Scientist: The target is the alkyl hydroperoxide reductase subunit C/thiol specific antioxidant domain-containing protein from Pseudoalteromonas.

Target sequence: MIKRRINTAFIGAICLSIAACGTTESNTPNPTYETYIGVGETFKHTHFQDISGRKIDLTQQAGNKLIILFATWCSDSKRTFSELNASPLVNDDTLTILAIGREENSNSLAEFAKNYRVTVPLITDEDRKIYSQYANKGIPRLILLDENNRVVKTLIGESGNIIEQITWN

Starting minibinder: QPFPIPPPDEYDIDDPFEAYNERLYRRRIRRALRRGNVAAALAILEQYEREDREWQQQRQQRRQQRQQ

The two are predicted to dock like this:
């Protein structure tokens, strides 16, 4: 178990630490970026525990969902949360938002929440098991779900104005 | 080095997530009431109150452990 986690973390960290944020020089997605879930597919995770210990069950939430896969050190992730906080989305009573920290622990997520005034649930993904179900690389990734947890849209948040693209119709 | 935003006094990492969790339950309750389903609204409220009480007891234990 410890050796498996270390090997997974080393492999994941090595492959992705060199390409932090998936930085590219343009707003177009890098052709090597892969998204493993498509429009119409049901999101694979429904139950989460946030860093404060609260449990979240997406099957009990009416309305649309926004799932954010991110890393605390990534400038595009930081910008996404800054734009989100300035938007009406964080207080939208019809929307459930949660964010999953790829290869992040509770302490790094807690510090990020304090520094960026994050009020939505933050979930650890220290071994990358959640992220790897949805993408090969690149953060932030935004997955928009309908009320039945089916994918409506996926976004790669490497450019500004991501909030204008967060629409369910 | 960038100028940091000072943390608020007595920052508690649990507070923003507790407030969000309460809001999620409120949404479910309001939806049940709009549909006229008072029984569902009461069941959701009872679930919230039970889970919140248990969570606050665990939170109190965690705070005492951190101070030791």
């Amino acid at each position: 178990m410890i050796k498996r986690r270390i090997n997974t973390a080393f492999i994941g960290a090595i492959c992705l630490s060199i390409a932090a944020c998936g930085t590219t020089e343009s707003n177009t997605p890098n052709p090597t970026y892969e998204t493993y879930i498509g429009v119409g597919e049901t999101f694979k995770h429904t139950h989460f525990q946030d860093i404060s210990g609260r449990k979240i069950d997406l099957t009990q939430q009416a309305g649309n969902k926004l799932i954010i896969l991110f890393a605390t050190w990534c400038s595009d992730s930081k910008r996404t949360f800054s734009e989100l906080n300035a938007s009406p989305l964080v207080n939208d009573d019809t929307l459930t938002i949660l964010a999953i920290g790829r290869e992040e622990n509770s302490n790094s997520l807690a510090e990020f929440a304090k520094n960026y005034r994050v009020t939505v649930p933050l979930i650890t993904d220290e071994d990358r098991k959640i992220y790897s179900q949805y993408a090969n690389k690149g953060i932030p990734r935004l997955i928009l779900l309908d009320e039945n947890n089916r994918v409506v849209k996926t976004l790669i948040g490497e450019s500004g104005n991501i909030i204008e693209q967060i629409t369910w119709n | 080095q960038p100028f940091p935003i000072p943390p608020p006094d007595e920052y508690d990492i649990d507070d923003p997530f507790e407030a969000y969790n309460e809001r999620l339950y409120r949404r479910r309750i309001r939806r049940a009431l709009r549909r006229g389903n008072v029984a569902a609204a009461l069941a959701i409220l009872e679930q919230y109150e039970r889970e919140d009480r248990e969570w606050q007891q665990q939170r109190q234990q965690r705070r005492q452990q951190r101070q030791q």

Colleague: Every structure and binding outcome here is computed, not measured.

Scientist: Binder P8 has no stable target contact, and E18 grazes target R54. Do P8→A and E18→D together hurt or help binding?

Colleague: They hurt, in the prediction. The binder shifts: D18 forms a salt bridge with R54, A8 brushes target R117, and binder I5 and Y11 also reach R117. These added contacts don't explain the loss.

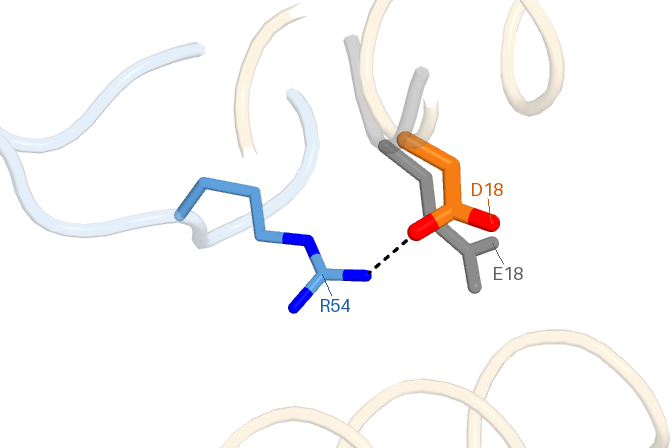
E18→D beside target R54, with the old side chain gray, the new one orange and target residues blue. Here and below, any dashes link polar atoms that lie close in one sampled model; the text counts only contacts that most of the models share.

Scientist: So if I introduce only E18→D, next to target R54, does binding go down?

Colleague: Yes, predicted binding drops sharply, and no reliable pose emerges. Aspartate keeps the charge with less reach, but glutamate's faint contact hardly accounts for so large an effect.

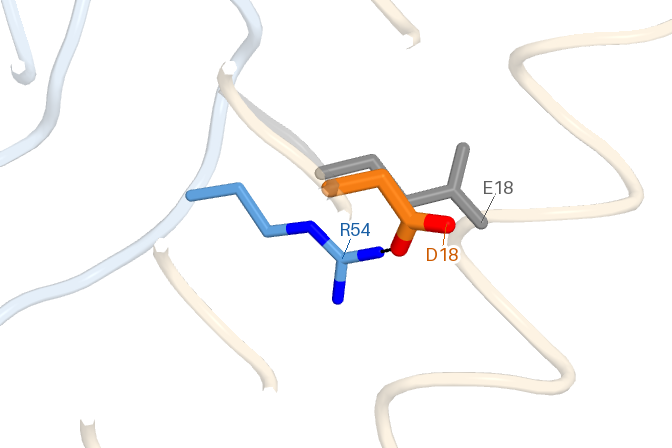
E18→D with target R54.

Scientist: Binder F17 rests against target D50, I51, S52, V120, P121 and L122. Evaluate F17→A: better binder, worse binder, or equivalent?

Colleague: A far worse binder, as modelled, with no dependable placement. A methyl group probably cannot cover the largely hydrophobic patch that the ring occupies.

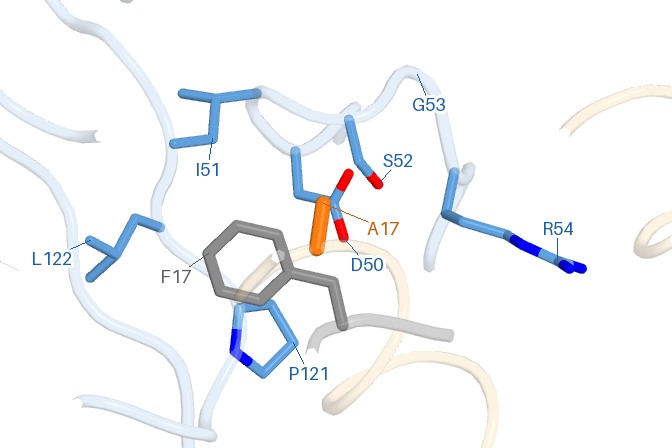
F17→A overlaid on the earlier pose, near target I51, S52, P121 and L122.

Scientist: In the binder's first helix, R28 lies against target Q60 and hydrogen-bonds to its backbone and side chain. Say whether R28→Q hurts or helps.

Colleague: It hurts predicted binding. Q28 still touches Q60, but the hydrogen bonds vanish, perhaps because glutamine is shorter. A new salt bridge from binder D15 to target R54 doesn't compensate.

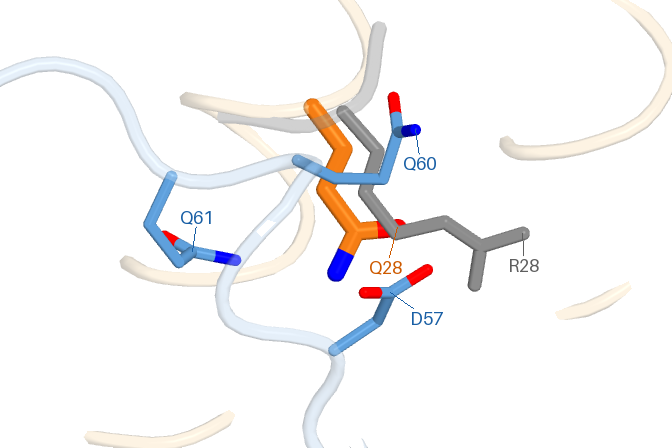
R28→Q near target D57, Q60 and Q61, with the old binder overlaid on the new pose.

Scientist: Binder F17 covers the patch around target P121, and D52, in the binder's second helix, pairs with target R54. If I introduce F17→D and D52→Y, does binding go down?

Colleague: Yes, it is predicted to fall steeply, leaving no trustworthy pose. Burying a charge and removing a salt bridge could both be costly, but their effects can't be separated here.

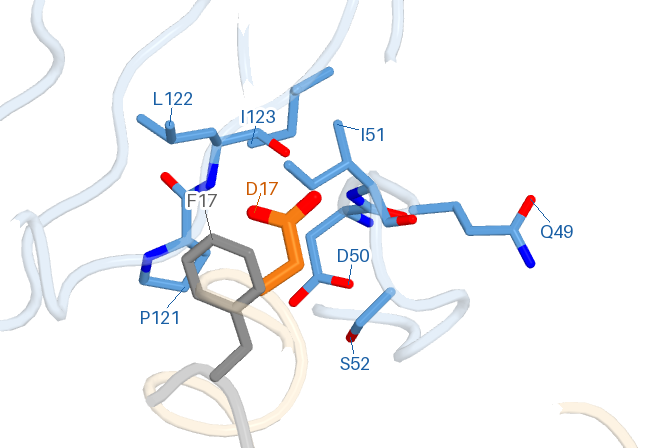
F17→D overlaid on the earlier pose, near target D50, I51, P121 and L122.

Scientist: Binder R23 hydrogen-bonds to the backbone of target V90. Is R23→E better, worse or equivalent?

Colleague: Worse, by prediction. The binder sits differently, with E23 against target T119. Glutamate cannot donate a hydrogen bond to a backbone carbonyl, which may remove an anchor.

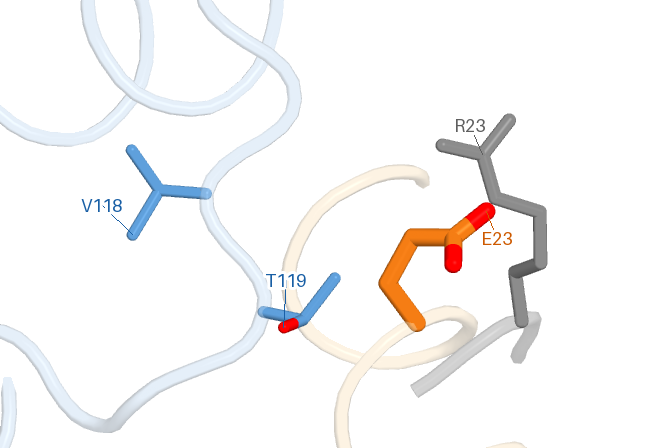
R23→E near target V118 and T119, with the old binder overlaid on the new pose.

Scientist: Binder P16 touches target T119, while L24 leans on target Q61 and T96. Do P16→S and L24→R hurt or help?

Colleague: They hurt badly in the model, and the binder's position becomes uncertain. Arginine may fit poorly in leucine's space, though serine could also be responsible.

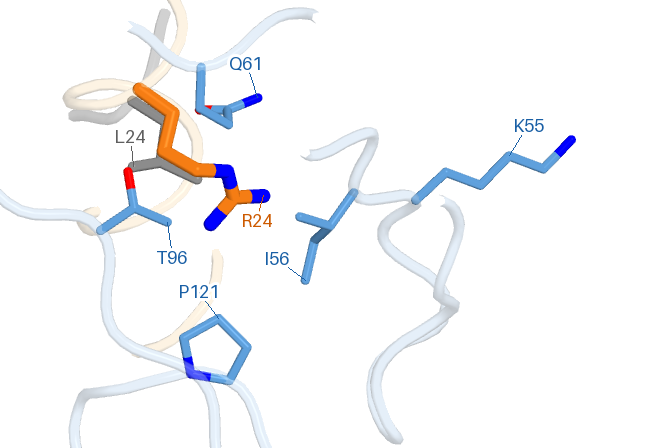
L24→R among target I56, Q61, T96 and P121.

Scientist: Back to binder R28 and its hydrogen bonds to target Q60. With R28→K, does binding go down?

Colleague: Yes, computed binding drops a long way, with no convincing pose. Positive charge alone seems insufficient; arginine's broad guanidinium group offers hydrogen-bond geometry that lysine lacks.

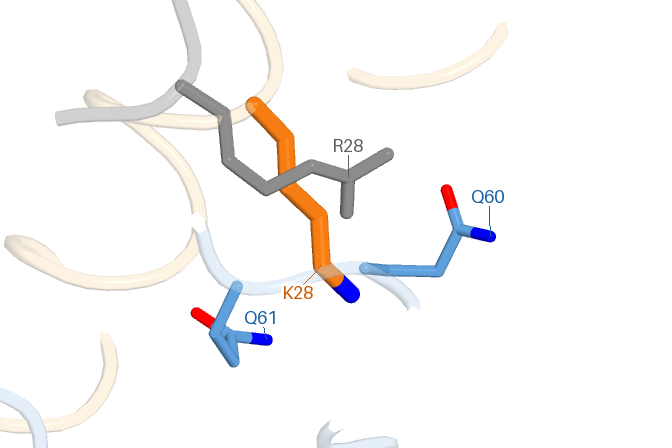
R28→K with target Q60 and Q61.

Scientist: Binder I13 contacts target I51 and A110, beside the patch under F17. Evaluate I13→F with F17→I.

Colleague: A worse binder is predicted, in another pose. F13 finds no lasting contact, and I17 meets target S52 and A110. Both remain hydrophobic, so shape probably matters, though neither mutation is isolated.

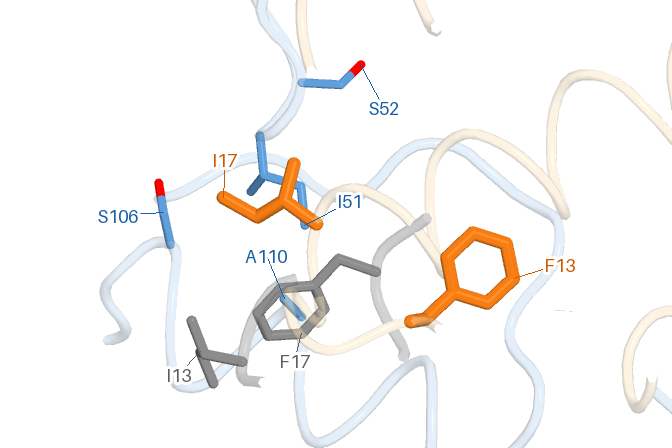
I13→F and F17→I near target I51, S52 and A110, with the old binder overlaid on the new pose.

Scientist: Binder D14 only skims target S52. Does D14→K hurt or help?

Colleague: It hurts predicted binding greatly, and no clear pose remains. That light contact doesn't explain it. One possibility is that lysine is less favorable than aspartate near the start of a helix.

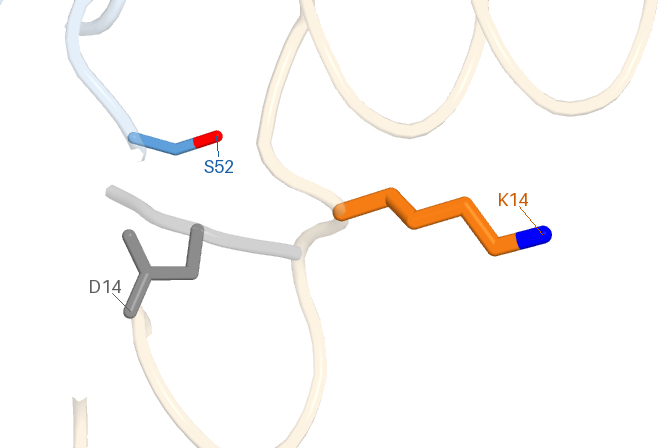
D14→K overlaid on the earlier pose, beside target S52.

Scientist: Binder Y20 lies on target V120 and P121 and hydrogen-bonds to the backbone of I97. If I introduce Y20→T, does binding go down?

Colleague: Yes, it plunges in the prediction, without a settled pose. Threonine keeps a hydroxyl, but likely can neither reach I97 nor replace the ring's packing.

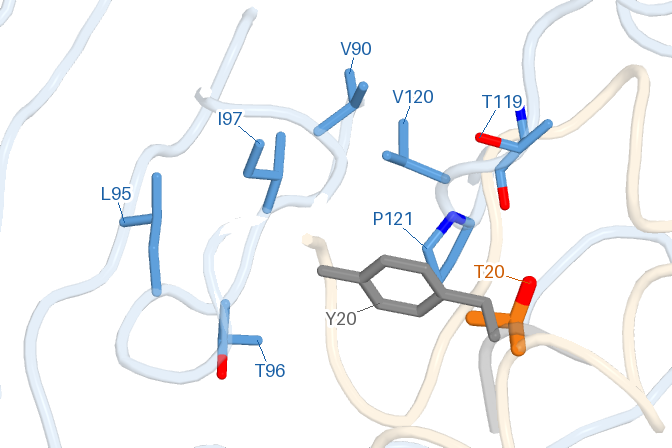
Y20→T overlaid on the earlier pose, near target I97, V120 and P121.

Scientist: Binder N21 sits against target R54. Evaluate N21→H: better, worse or equivalent?

Colleague: A better binder, as predicted. H21 keeps the R54 contact, hydrogen-bonds to target D50 and touches I56 and P121. Its polar ring plausibly suits this mix of charged and hydrophobic residues. Binder D15 also gains a salt bridge to R54, while P16 leaves target T119. The working design, until now the starting sequence, takes on N21→H.

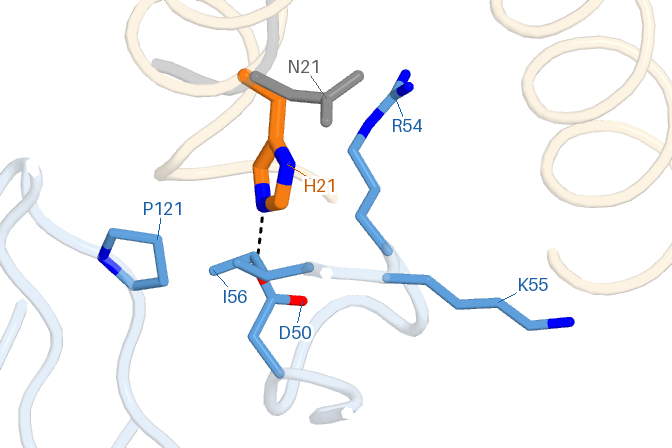
N21→H among target D50, R54, I56 and P121.

Scientist: Binder R31 contacts target A62. Say whether R31→P hurts or helps.

Colleague: It hurts severely in the model, which cannot place the binder reliably. Proline lacks a backbone NH and probably disrupts the first helix, which carries much of the interface.

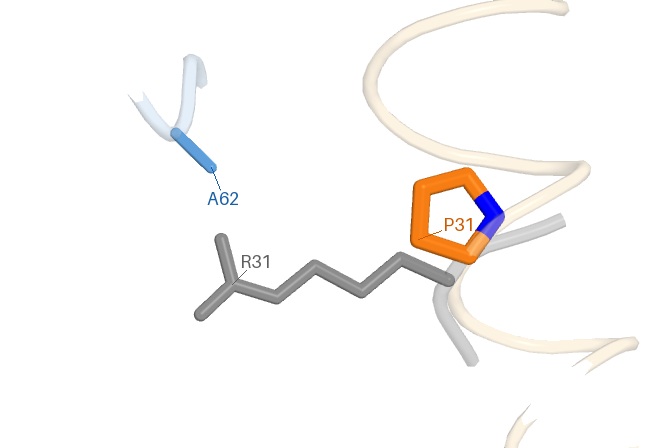
R31→P overlaid on the earlier pose, beside target A62.

Scientist: Binder R28 still hydrogen-bonds to target Q60. So with R28→L, does binding go down?

Colleague: Yes, predicted binding drops heavily. The binder adopts a different pose, with L28 just brushing target R54. Like glutamine and lysine, leucine apparently cannot match arginine's combination of reach and polar contacts.

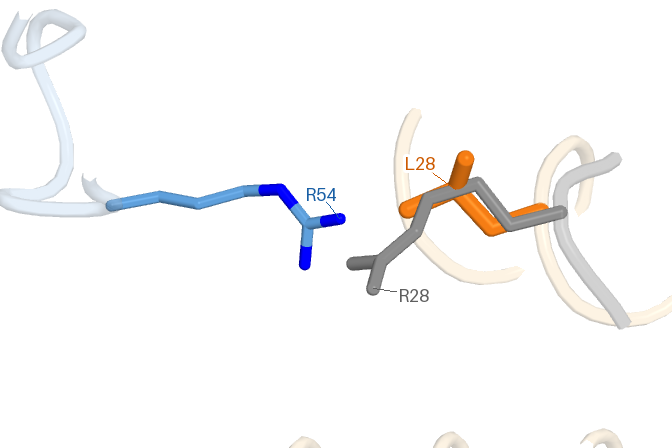
R28→L near target R54, with the old binder overlaid on the new pose.

Scientist: Binder D15 now has that salt bridge to target R54. Is D15→G better, worse or equivalent?

Colleague: About equivalent in the prediction, so the working design keeps D15. Glycine makes no consistent contact, and binder H21 loses target D50 and I56. However, binder I13, P16 and F17 pick up target A110, T119 and S52, respectively, which may offset the losses.

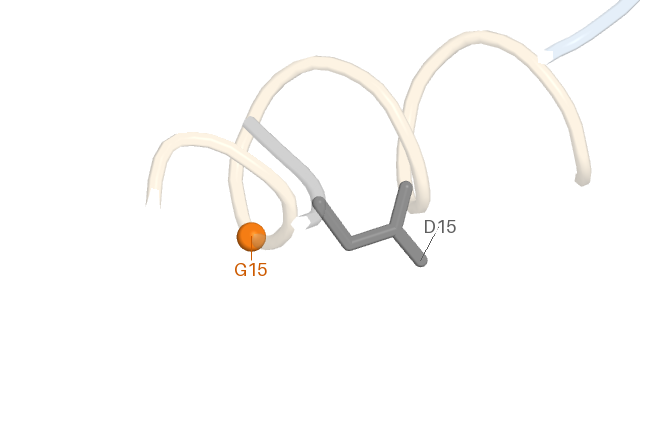
D15→G with the old binder overlaid on the new pose and no target residue close enough to draw.

Scientist: In the working design, P16 has no stable contact and E18 grazes target R54. Do P16→V and E18→D hurt or help?

Colleague: They help predicted binding, and both are kept. V16 nestles against target T119, and D18 forms a salt bridge with R54 as binder D15 loses its own. The binder's N-terminal loop gains contacts with target A113, R117 and T119. Since E18→D fares poorly in the earlier variants, its effect may depend on V16 or H21, or valine may outweigh it. Neither mutation can take sole credit.

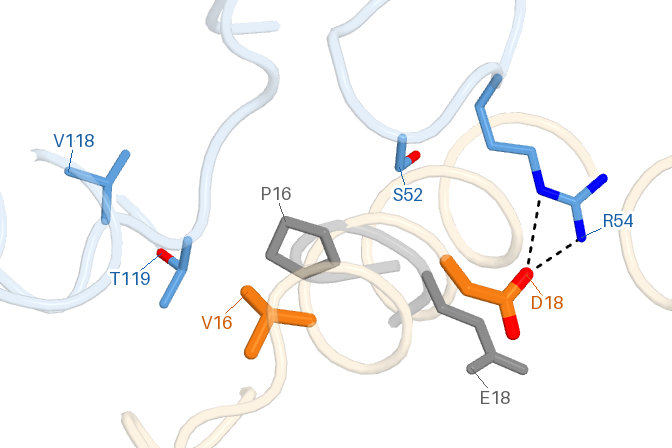
P16→V and E18→D with target S52, R54, V118 and T119.

Scientist: Which design is best overall?

Colleague: The one carrying P16→V, E18→D and N21→H. It is predicted to bind far better than the start, with a confidently modelled interface.

Final sequence: QPFPIPPPDEYDIDDVFDAYHERLYRRRIRRALRRGNVAAALAILEQYEREDREWQQQRQQRRQQRQQ

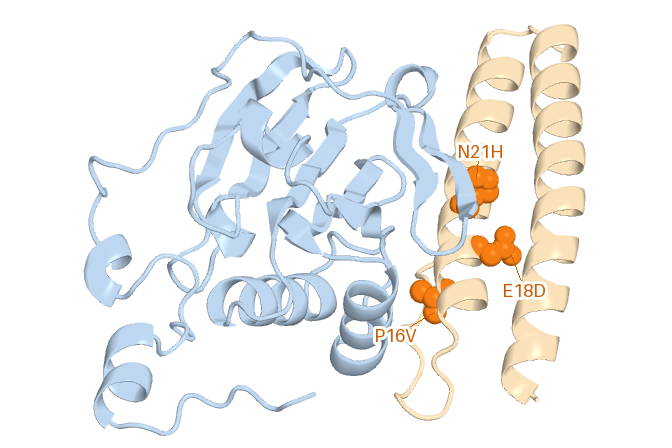
The final complex, with the target pale blue, the binder pale orange and the mutated side chains as orange spheres.

Scientist: What does this target want from a binder?

Colleague: The predictions favor aromatic rings at binder positions 17 and 20, covering target I51 and V120 through L122, with Y20 also bonding to the I97 backbone. Hydrophobic I13, V16 and L24 flank those rings. Around target R54, they favor histidine at binder position 21, accompanied in the best design by acidic D18 and D52 and aromatic W55. They also favor arginine at binder positions 23 and 28, facing target V90 and Q60, although R28 ends up touching Q60 without the hydrogen bonds.

They argue against shrinking F17 or Y20, reversing the charge at D14 or R23, replacing R28 even with lysine, putting proline at position 31, or making E18→D alone in the starting sequence.